# Editing a nanobody against a MORN repeat protein

A phenylalanine on a strand of the target, just past a short loop carrying an aspartate, was the landmark of this binding site. The target was a MORN repeat variant from Pontivivens, possibly a single domain of the protein, and the binder was a 118-residue nanobody. All structures and outcomes here came from computation, and none was measured in an assay.

Target sequence: MRALILAGLVALPAAAQEGKDIPREEWMERVLGNSIHYSIDGNYIGREFWLPDGRSVRYQTPDGFCQDGRWTEFEGTYCFAWPGSIVCARHVEEADGTLSFPPVDSGGQPLDEAVQQGEIVEGGFTCEPGLTS

Starting nanobody: QVQLVESGGGLVQAGGSLRLSCAASGSTSSIFSMGWYRQAPGKQRDFLAVINNEGRTKYADSVKGRFTISRDNAKNTAYLQMNSLKVEDTAVYYCAALVFRGFFTYYWGQGTQVTVSS

A model of the two together, with the target as the first chain:
């Protein structure tokens, strides 16, 4: 089975290997004034409103509490400054059109953590006073 | 990874009070918030109250003013003080913990029966 081993090593599906980073301009056109509903394996994990000011986000965890933060972007790495923490991710459109959010460090290096999926939903949301950090 | 054990359920007369406890064990440092839900026979599970790691709280409108959630962080325990109980509060009461470890996951207790008699 000598030749079959070589063929097996070469035949990886392209779709299994990568999605494409969404360019900043396209991302902003899609998300400003709208929300992202995040999930892992179909389980809702929270939502994020991208405020029209082009610099602020609001994240609501599944327990209903909100945090306000600011975002920055450099070379496809989006970093979110929350009270007491910074988290970063890429914005990827997979070959089938689904959105994914691979976690990275501030230098853009992949983290060994679960990749979230998301759906852009029209409009923002408000939070009850006293539920924000 | 996180286990939750409810206690304090039982039979109580209408107008009475009960205090439920939910003790968390395991990887408790990752708990983001703790909450209480209930499910009556033939009905969906209803949200009642939640408390986060900063001590902020949120209540369902149906229980505001009657129920109070609190938390003892040293004991990894959440409490639900239920006052002015009504027959319609009869249900199985569940504790839930929202845990963050790169993503959010809910863990659930086994539930405790609360029965309010008239």
């Amino acid at each position: 089975m000598r030749a079959l081993i070589l063929a097996g090593l070469v035949a990886l599906p392209a779709a299994a290997q990568e999605g494409k980073d969404i360019p900043r301009e396209e991302w902003m056109e899609r998300v400003l004034g709208n929300s992202i509903h995040y999930s892992i394996d179909g389980n809702y994990i929270g939502r994020e409103f991208w405020l029209p000011d082009g610099r602020s986000v609001r994240y609501q965890t599944p327990d209903g509490f909100c945090q306000d933060g600011r975002w920055t972007e450099f070379e496809g790495t989006y970093c979110f400054a929350w009270p007491g923490s910074i988290v970063c991710a890429r914005h990827v459109e997979e070959a089938d059109g689904t959105l994914s959010f691979p976690p990275v460090d501030s230098g853009g290096q992949p983290l060994d953590e679960a990749v979230q999926q998301g759906e852009i939903v029209e409009g923002g949301f408000t939070c009850e006073p006293g539920l924000t950090s | 990874q996180v286990q939750l054990v409810e206690s304090g359920g039982g039979l109580v007369q209408a107008g009475g009070s009960l205090r439920l406890s939910c003790a968390a064990s395991g990887s408790t440092s990752s708990i983001f918030s703790m909450g209480w839900y209930r499910q009556a026979p033939g009905k969906q599970r209803d949200f009642l109250a939640v408390i986060n790691n900063e001590g902020r709280t949120k209540y369902a409108d149906s229980v505001k003013g009657r129920f109070t959630i609190s938390r003892d962080n040293a004991k990894n325990t959440a409490y639900l003080q239920m006052n002015s109980l009504k027959v319609e509060d009869t249900a199985v009461y569940y504790c839930a913990a929202l845990v963050f470890r790169g993503f959010f996951t809910y863990y659930w207790g086994q539930g405790t029966q609360v029965t309010v008699s008239s």

Residues are numbered sequentially along each chain, not by an antibody scheme. At the start, the binder's CDR2 gathered around the target's Phe65, CDR1 met its Thr61 and Asp63, and CDR3 lay against its Ile45 and the stretch from Thr61 to Asp63. A script chose the edits, all in the binder, and each trial was compared with the template, the best design up to that point.

## Trial 1. Gly102 to Tyr

Gly102, in CDR3, had no lasting contact with the target. From what the model said, changing it to Tyr likely enhanced binding, and this design became the template.

The new ring lay against the target's Leu111 and Glu113, probably covering loop surface that glycine could not reach. The binder also shifted, bringing its Phe32 onto the target's Phe65 and its Val50 onto Asp63 while giving up some other packing, so the gain may not have been purely local.

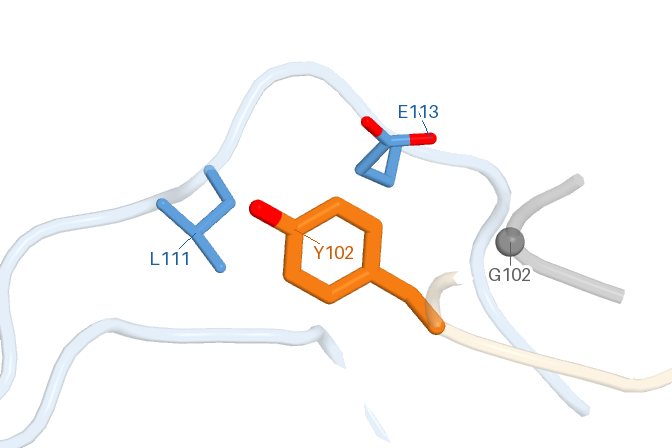
Gly102 to Tyr beside target Leu111 and Glu113, with the old side chain gray, the new one orange and target residues blue, as in all close-ups. Dashes in these pictures mark polar contacts in a single prediction; the text goes by what most predictions agree on, which may be fewer bonds.

## Trial 2. Ser33 to Arg

Ser33, in CDR1, formed a hydrogen bond with the target's Asp63. Predicted affinity following its change to Arg decreased sharply, and the template was kept.

The model could not place this variant with confidence. Arginine might seem a natural partner for aspartate, but its long side chain probably did not fit where a small hydroxyl had served.

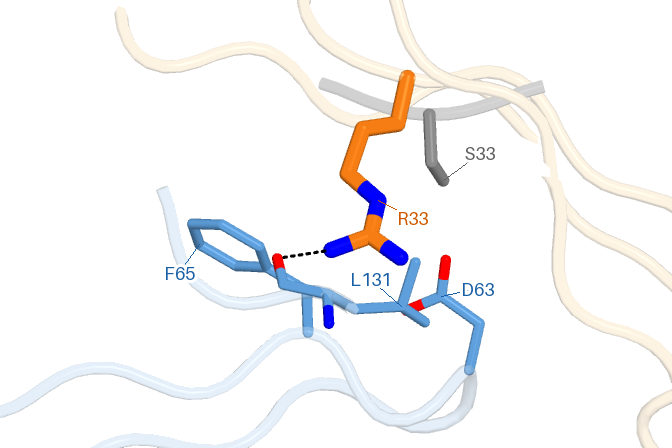
Ser33 to Arg, with target Asp63, Phe65 and Leu131.

## Trial 3. Phe100 to Leu

Phe100, in CDR3, only grazed the target's Ser85 and Val87. With Leu in its place, the target was predicted to be engaged less well than by the template, so the edit was dropped.

Leucine brushed the target's Gln67 and Ser85, and the binder's Phe32 gained contact with Gln67. Such faint contacts explain little, though the larger ring may have filled the space or supported CDR3 better.

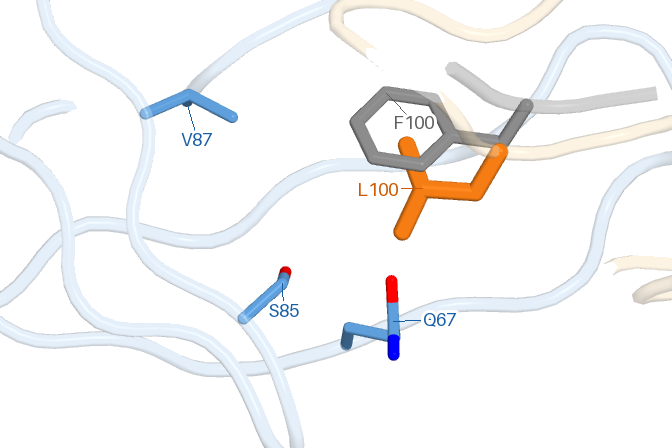
Phe100 to Leu, with target Gln67, Ser85 and Val87.

## Trial 4. Ser33 to Thr and Tyr102 to Lys

Ser33 bonded to the target's Asp63, and Tyr102 rested on its Leu111 and Glu113. Where they became Thr and Lys, computed affinity fell steeply, and neither edit was kept.

No reliable pose emerged. Threonine's extra methyl group may have crowded the aspartate, or flexible lysine may have replaced the ring poorly despite the nearby negative charge. The trial could not separate these possibilities.

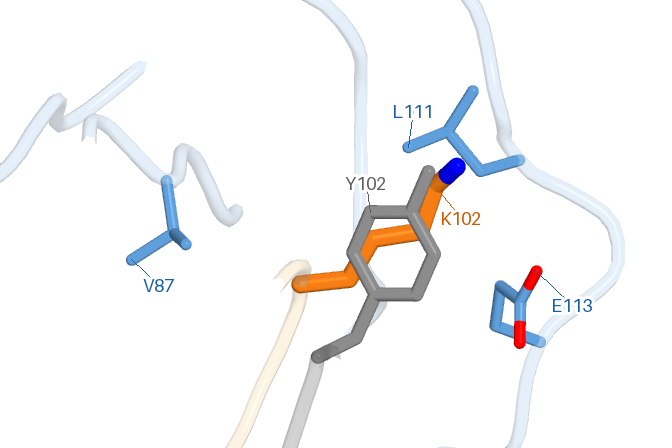
Tyr102 to Lys, with target Val87, Leu111 and Glu113.

## Trial 5. Tyr102 to Ser

Here Tyr102, the partner of the target's Leu111 and Glu113, was changed alone, to Ser. The model indicated that this likely diminished binding, and the template stood.

The binder moved, leaving serine in only glancing contact with the target's Leu9 and Ile40. The binder's Phe32 slid from the target's Phe65 back to Asp63, and its Phe103 lost Ala114. A hydroxyl without the ring was apparently not enough to hold the pose.

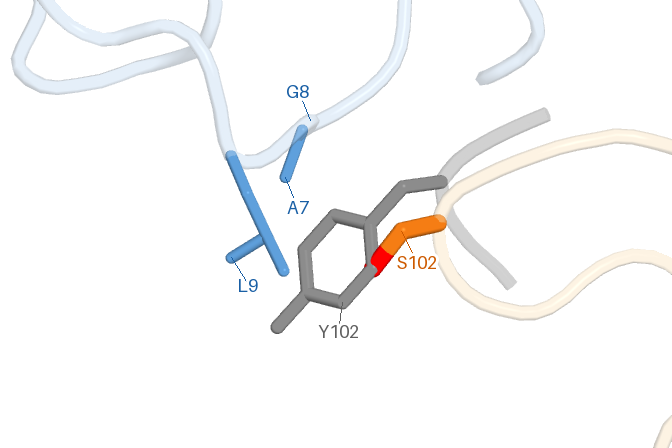
Tyr102 to Ser, with the old binder laid onto the new pose and target Ala7, Gly8 and Leu9 drawn.

## Trial 6. Thr57 to Met and Phe104 to Tyr

Thr57, in CDR2, lightly touched the target's Phe65, while Phe104, in CDR3, sat against the target's Tyr59 and Thr61. Predicted affinity following their change to Met and Tyr increased, and both edits entered the template.

Tyr104 preserved the ring's packing and added a hydrogen bond to the target's Gln67. Met57 found no steady partner, and the binder's Lys58 lost its packing on the target's Gly64 and Phe65. The new bond was a plausible source of the gain, but neither edit was tested alone.

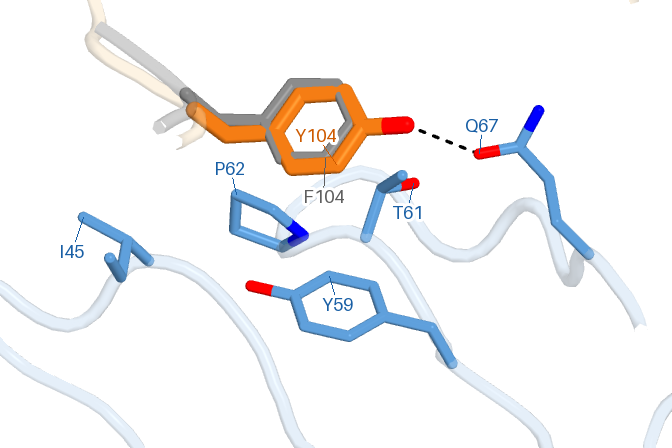
Phe104 to Tyr, with target Ile45, Tyr59, Thr61, Pro62 and Gln67.

## Trial 7. Arg56 to Glu and Phe103 to Tyr

Arg56, in CDR2, touched the target's Gly130 and hydrogen-bonded to its backbone. Phe103, in CDR3, lay on the target's Ile40, Ala114 and Gln116. With Glu and Tyr in place, the target was predicted to be engaged far better, and this design became the template.

Tyr103 kept the ring's contacts and added hydrogen bonds to the target's Glu113 and the backbone of Ala114. Glu56 retained the Gly130 interactions and also reached the target's Phe65. Next door, the binder's Met57 now packed against the target's Leu131 and Thr132, with a backbone-to-backbone hydrogen bond to Leu131. Both CDRs appeared better anchored, so the credit could not be assigned to either edit.

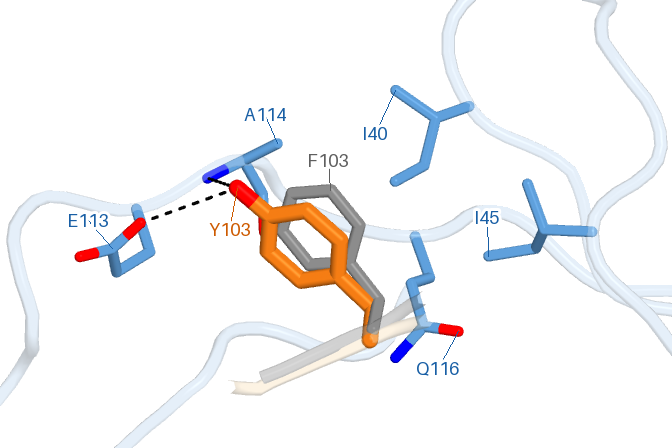
Phe103 to Tyr, with target Ile40, Ile45, Glu113, Ala114 and Gln116.

## Trial 8. Ser33 to Phe and Phe100 to Leu

Ser33 still bonded to the target's Asp63, and Phe100 now rested on its Val87. Where they became Phe and Leu, modelled affinity dropped greatly, and the pair was discarded.

The model gave no trustworthy complex. Phenylalanine at 33 would add bulk and remove the aspartate's hydrogen-bond partner, but Leu100 had already fared worse alone, so both may have contributed.

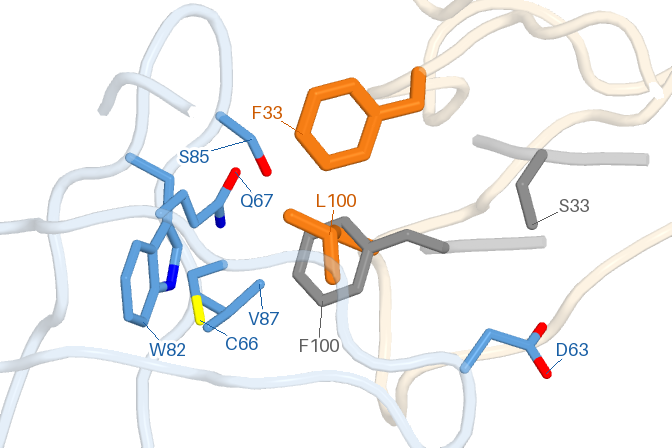
Phe100 to Leu and Ser33 to Phe, with target Asp63, Cys66, Gln67, Trp82, Ser85 and Val87.

## Trial 9. Tyr102 to Gly

Tyr102, still against the target's Leu111 and Glu113, was returned to Gly. According to the model, this likely diminished binding by a wide margin, and tyrosine stayed.

Glycine only skimmed the target's Glu113 and Gln116. The binder's Tyr103 lost its bond to Glu113, and its Phe100 left the target's Val87, losses that new contacts near the target's Asp63 and Gly64 apparently did not offset. The ring at 102 thus seemed to organize its CDR3 neighbors as well as cover the target.

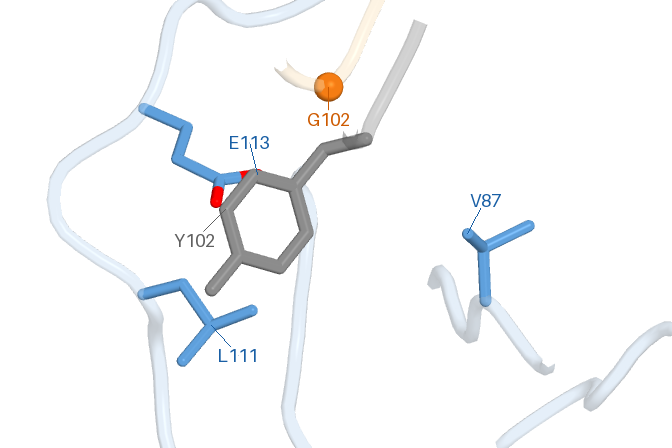
Tyr102 to Gly, with target Val87, Leu111 and Glu113.

## Trial 10. Tyr104 to Met

Tyr104 packed against the target's Tyr59 and Thr61, though its bond to Gln67 was no longer seen in this template. Predicted affinity following its change to Met decreased markedly, and the edit was set aside.

Methionine touched the same residues, so the contacts did not explain the result. A rigid, flat ring may suit this surface better than a flexible chain.

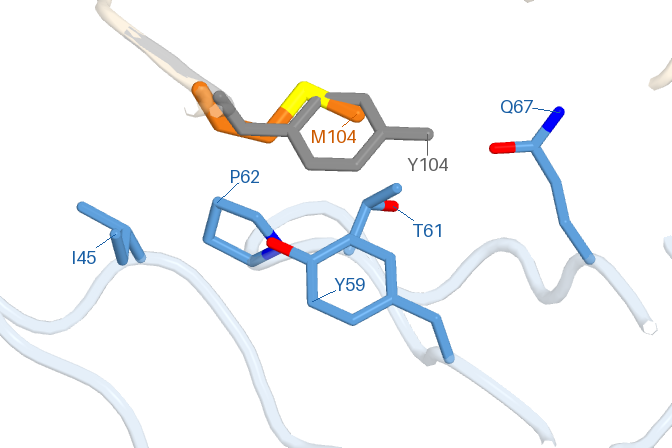
Tyr104 to Met, with target Ile45, Tyr59, Thr61, Pro62 and Gln67.

## Trial 11. Leu98 to Ser and Tyr103 to Leu

Leu98, in CDR3, lay on the target's Thr61 and Pro62, while Tyr103 combined packing with hydrogen bonds to the target's Glu113 and Ala114. With Ser and Leu in their places, predicted engagement was far worse, and the template was unchanged.

The binder's position became uncertain. Serine offers little nonpolar surface, and leucine has no hydroxyl for hydrogen bonding. Either loss could have mattered.

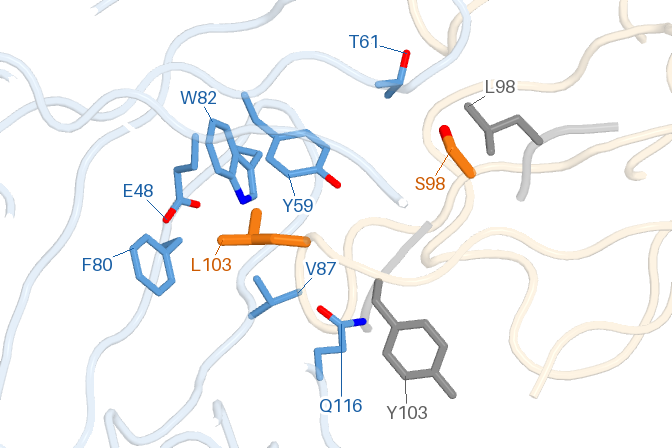
Tyr103 to Leu and Leu98 to Ser, with target Glu48, Tyr59, Thr61, Phe80, Trp82, Val87 and Gln116.

## Trial 12. Tyr103 to Gly and Tyr104 to Trp

Tyr103 met the target's Ile40, Glu113, Ala114 and Gln116, and Tyr104 met its Tyr59 and Thr61. Where they became Gly and Trp, expected affinity slipped a long way, and neither edit was carried forward.

Tryptophan kept the old contacts and extended to the target's Ile45 and Gln67, and the binder's Arg101 formed a salt bridge with Glu113. Gly103, however, merely brushed Gln116. Losing that ring and its hydrogen bonds probably outweighed the additions, although tryptophan's own effect remained unknown.

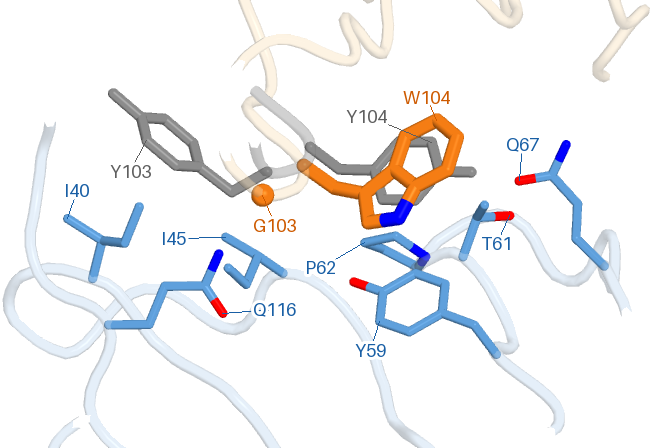
Tyr104 to Trp and Tyr103 to Gly, with target Ile40, Ile45, Tyr59, Thr61, Pro62, Gln67 and Gln116.

## Trial 13. Asn52 to Tyr and Tyr104 to Thr

Asn52, in CDR2, sat against the target's Phe65, and Tyr104 against its Tyr59 and Thr61. From the model's account, changing them to Tyr and Thr likely diminished binding severely, and both were dropped.

There was no dependable pose to inspect. Added bulk beside the target's Phe65, a missing ring at 104, or both could have been responsible.

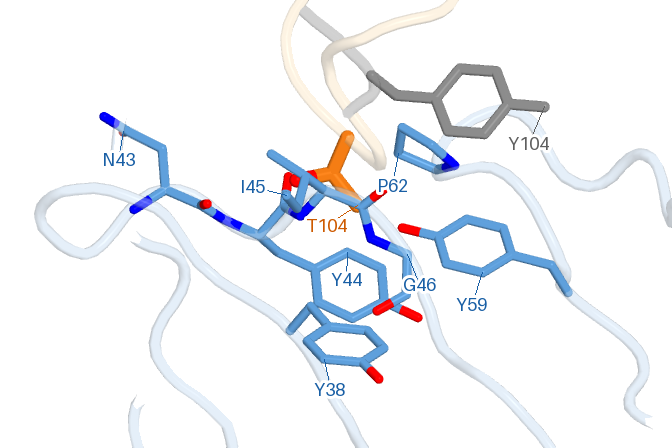
Tyr104 to Thr, with the variant laid onto the earlier design's pose and target Tyr38, Asn43, Tyr44, Ile45, Gly46, Tyr59 and Pro62 drawn.

## Trial 14. Val50 to Trp

Val50, in CDR2, touched the target's Asp63 and Phe65. Computed affinity following its change to Trp decreased steeply, so valine remained.

The model could not settle on a complex. Valine already reached the target, and the much larger indole ring probably left too little room for this turn in the target's chain.

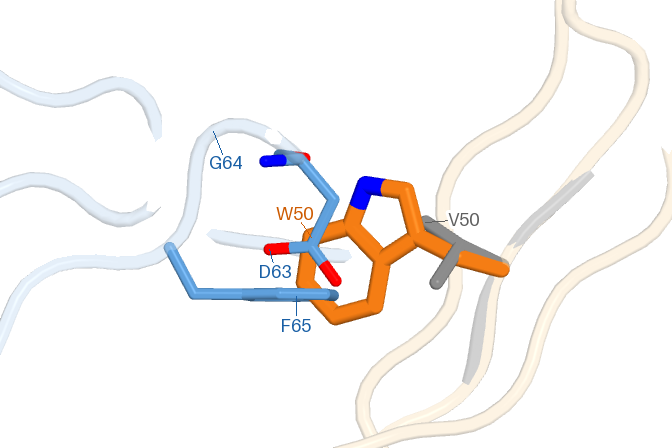
Val50 to Trp, with the variant laid onto the earlier design's pose and target Asp63, Gly64 and Phe65 drawn.

## Trial 15. Met57 to Thr and Tyr102 to Ser

Met57 lay along the target's Leu131 and Thr132, bonded backbone to backbone with Leu131, and Tyr102 covered the target's Leu111 and Glu113. With Thr and Ser in place, the target was predicted to be engaged much less well, and the template was retained.

No convincing pose was found. Threonine could in principle keep a backbone bond but would offer less packing. Since Ser102 had been unfavorable alone, the share due to position 57 was unclear.

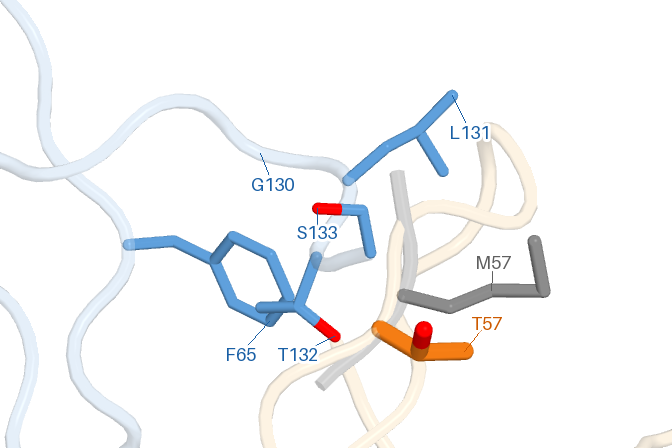
Met57 to Thr, with target Phe65, Gly130, Leu131, Thr132 and Ser133.

## Trial 16. Asn52 to Met

Asn52, lying against the target's Phe65, was changed alone to Met. Where this edit was made, predicted affinity fell sharply, and it was not adopted.

Again the binder could not be placed reliably. Methionine often pairs well with aromatic rings, but this result and the earlier one with tyrosine were both consistent with a position that needed a compact, polar side chain.

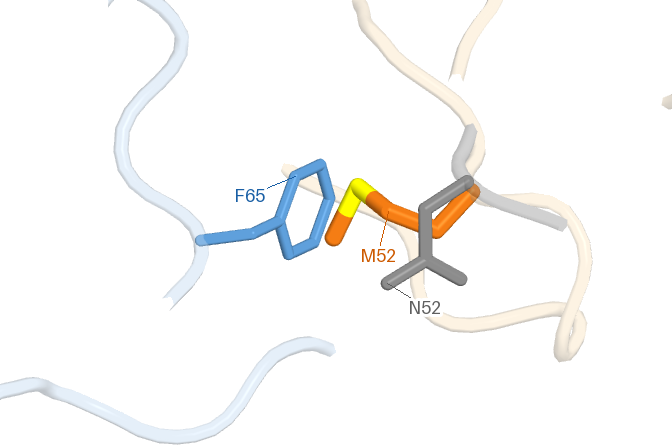
Asn52 to Met, with the variant laid onto the earlier design's pose and target Phe65 drawn.

## The final design

The best design overall was that of trial 7, carrying Arg56 to Glu, Thr57 to Met, Gly102 to Tyr, Phe103 to Tyr and Phe104 to Tyr. It was predicted to bind far better than the starting nanobody, and its interface was modelled with confidence.

Final nanobody: QVQLVESGGGLVQAGGSLRLSCAASGSTSSIFSMGWYRQAPGKQRDFLAVINNEGEMKYADSVKGRFTISRDNAKNTAYLQMNSLKVEDTAVYYCAALVFRYYYTYYWGQGTQVTVSS

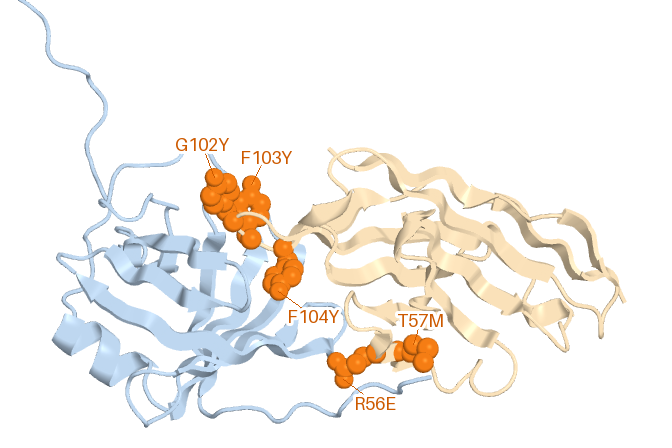
The whole final complex, with the target pale blue, the binder pale orange and side chains that differ from the start as orange spheres.

## What this target wants from a binder

The predictions favored a run of aromatic residues in CDR3. The clearest case was the binder's Tyr102, over the target's Leu111 and Glu113, where glycine and serine each did worse. Tyr104 was preferred to methionine against the target's Tyr59 and Thr61, and Phe100 to leucine near its Val87. Tyr103 supplied both a ring for the target's Ile40 and hydrogen bonds to its Glu113 and Ala114, though it was never tested alone.

Around the target's Asp63 and Phe65, the predictions favored compact binder residues: Ser33 as a hydrogen-bond partner, Val50 for close nonpolar packing, and small, polar Asn52. The binder's Phe32 and Leu98 flanked this turn, while its Glu56 and Met57, each introduced alongside another edit, followed the target's loop from Gly130 to Thr132.

The changes that the predictions argued against were enlarging binder positions 33, 50 or 52, and removing the rings from CDR3.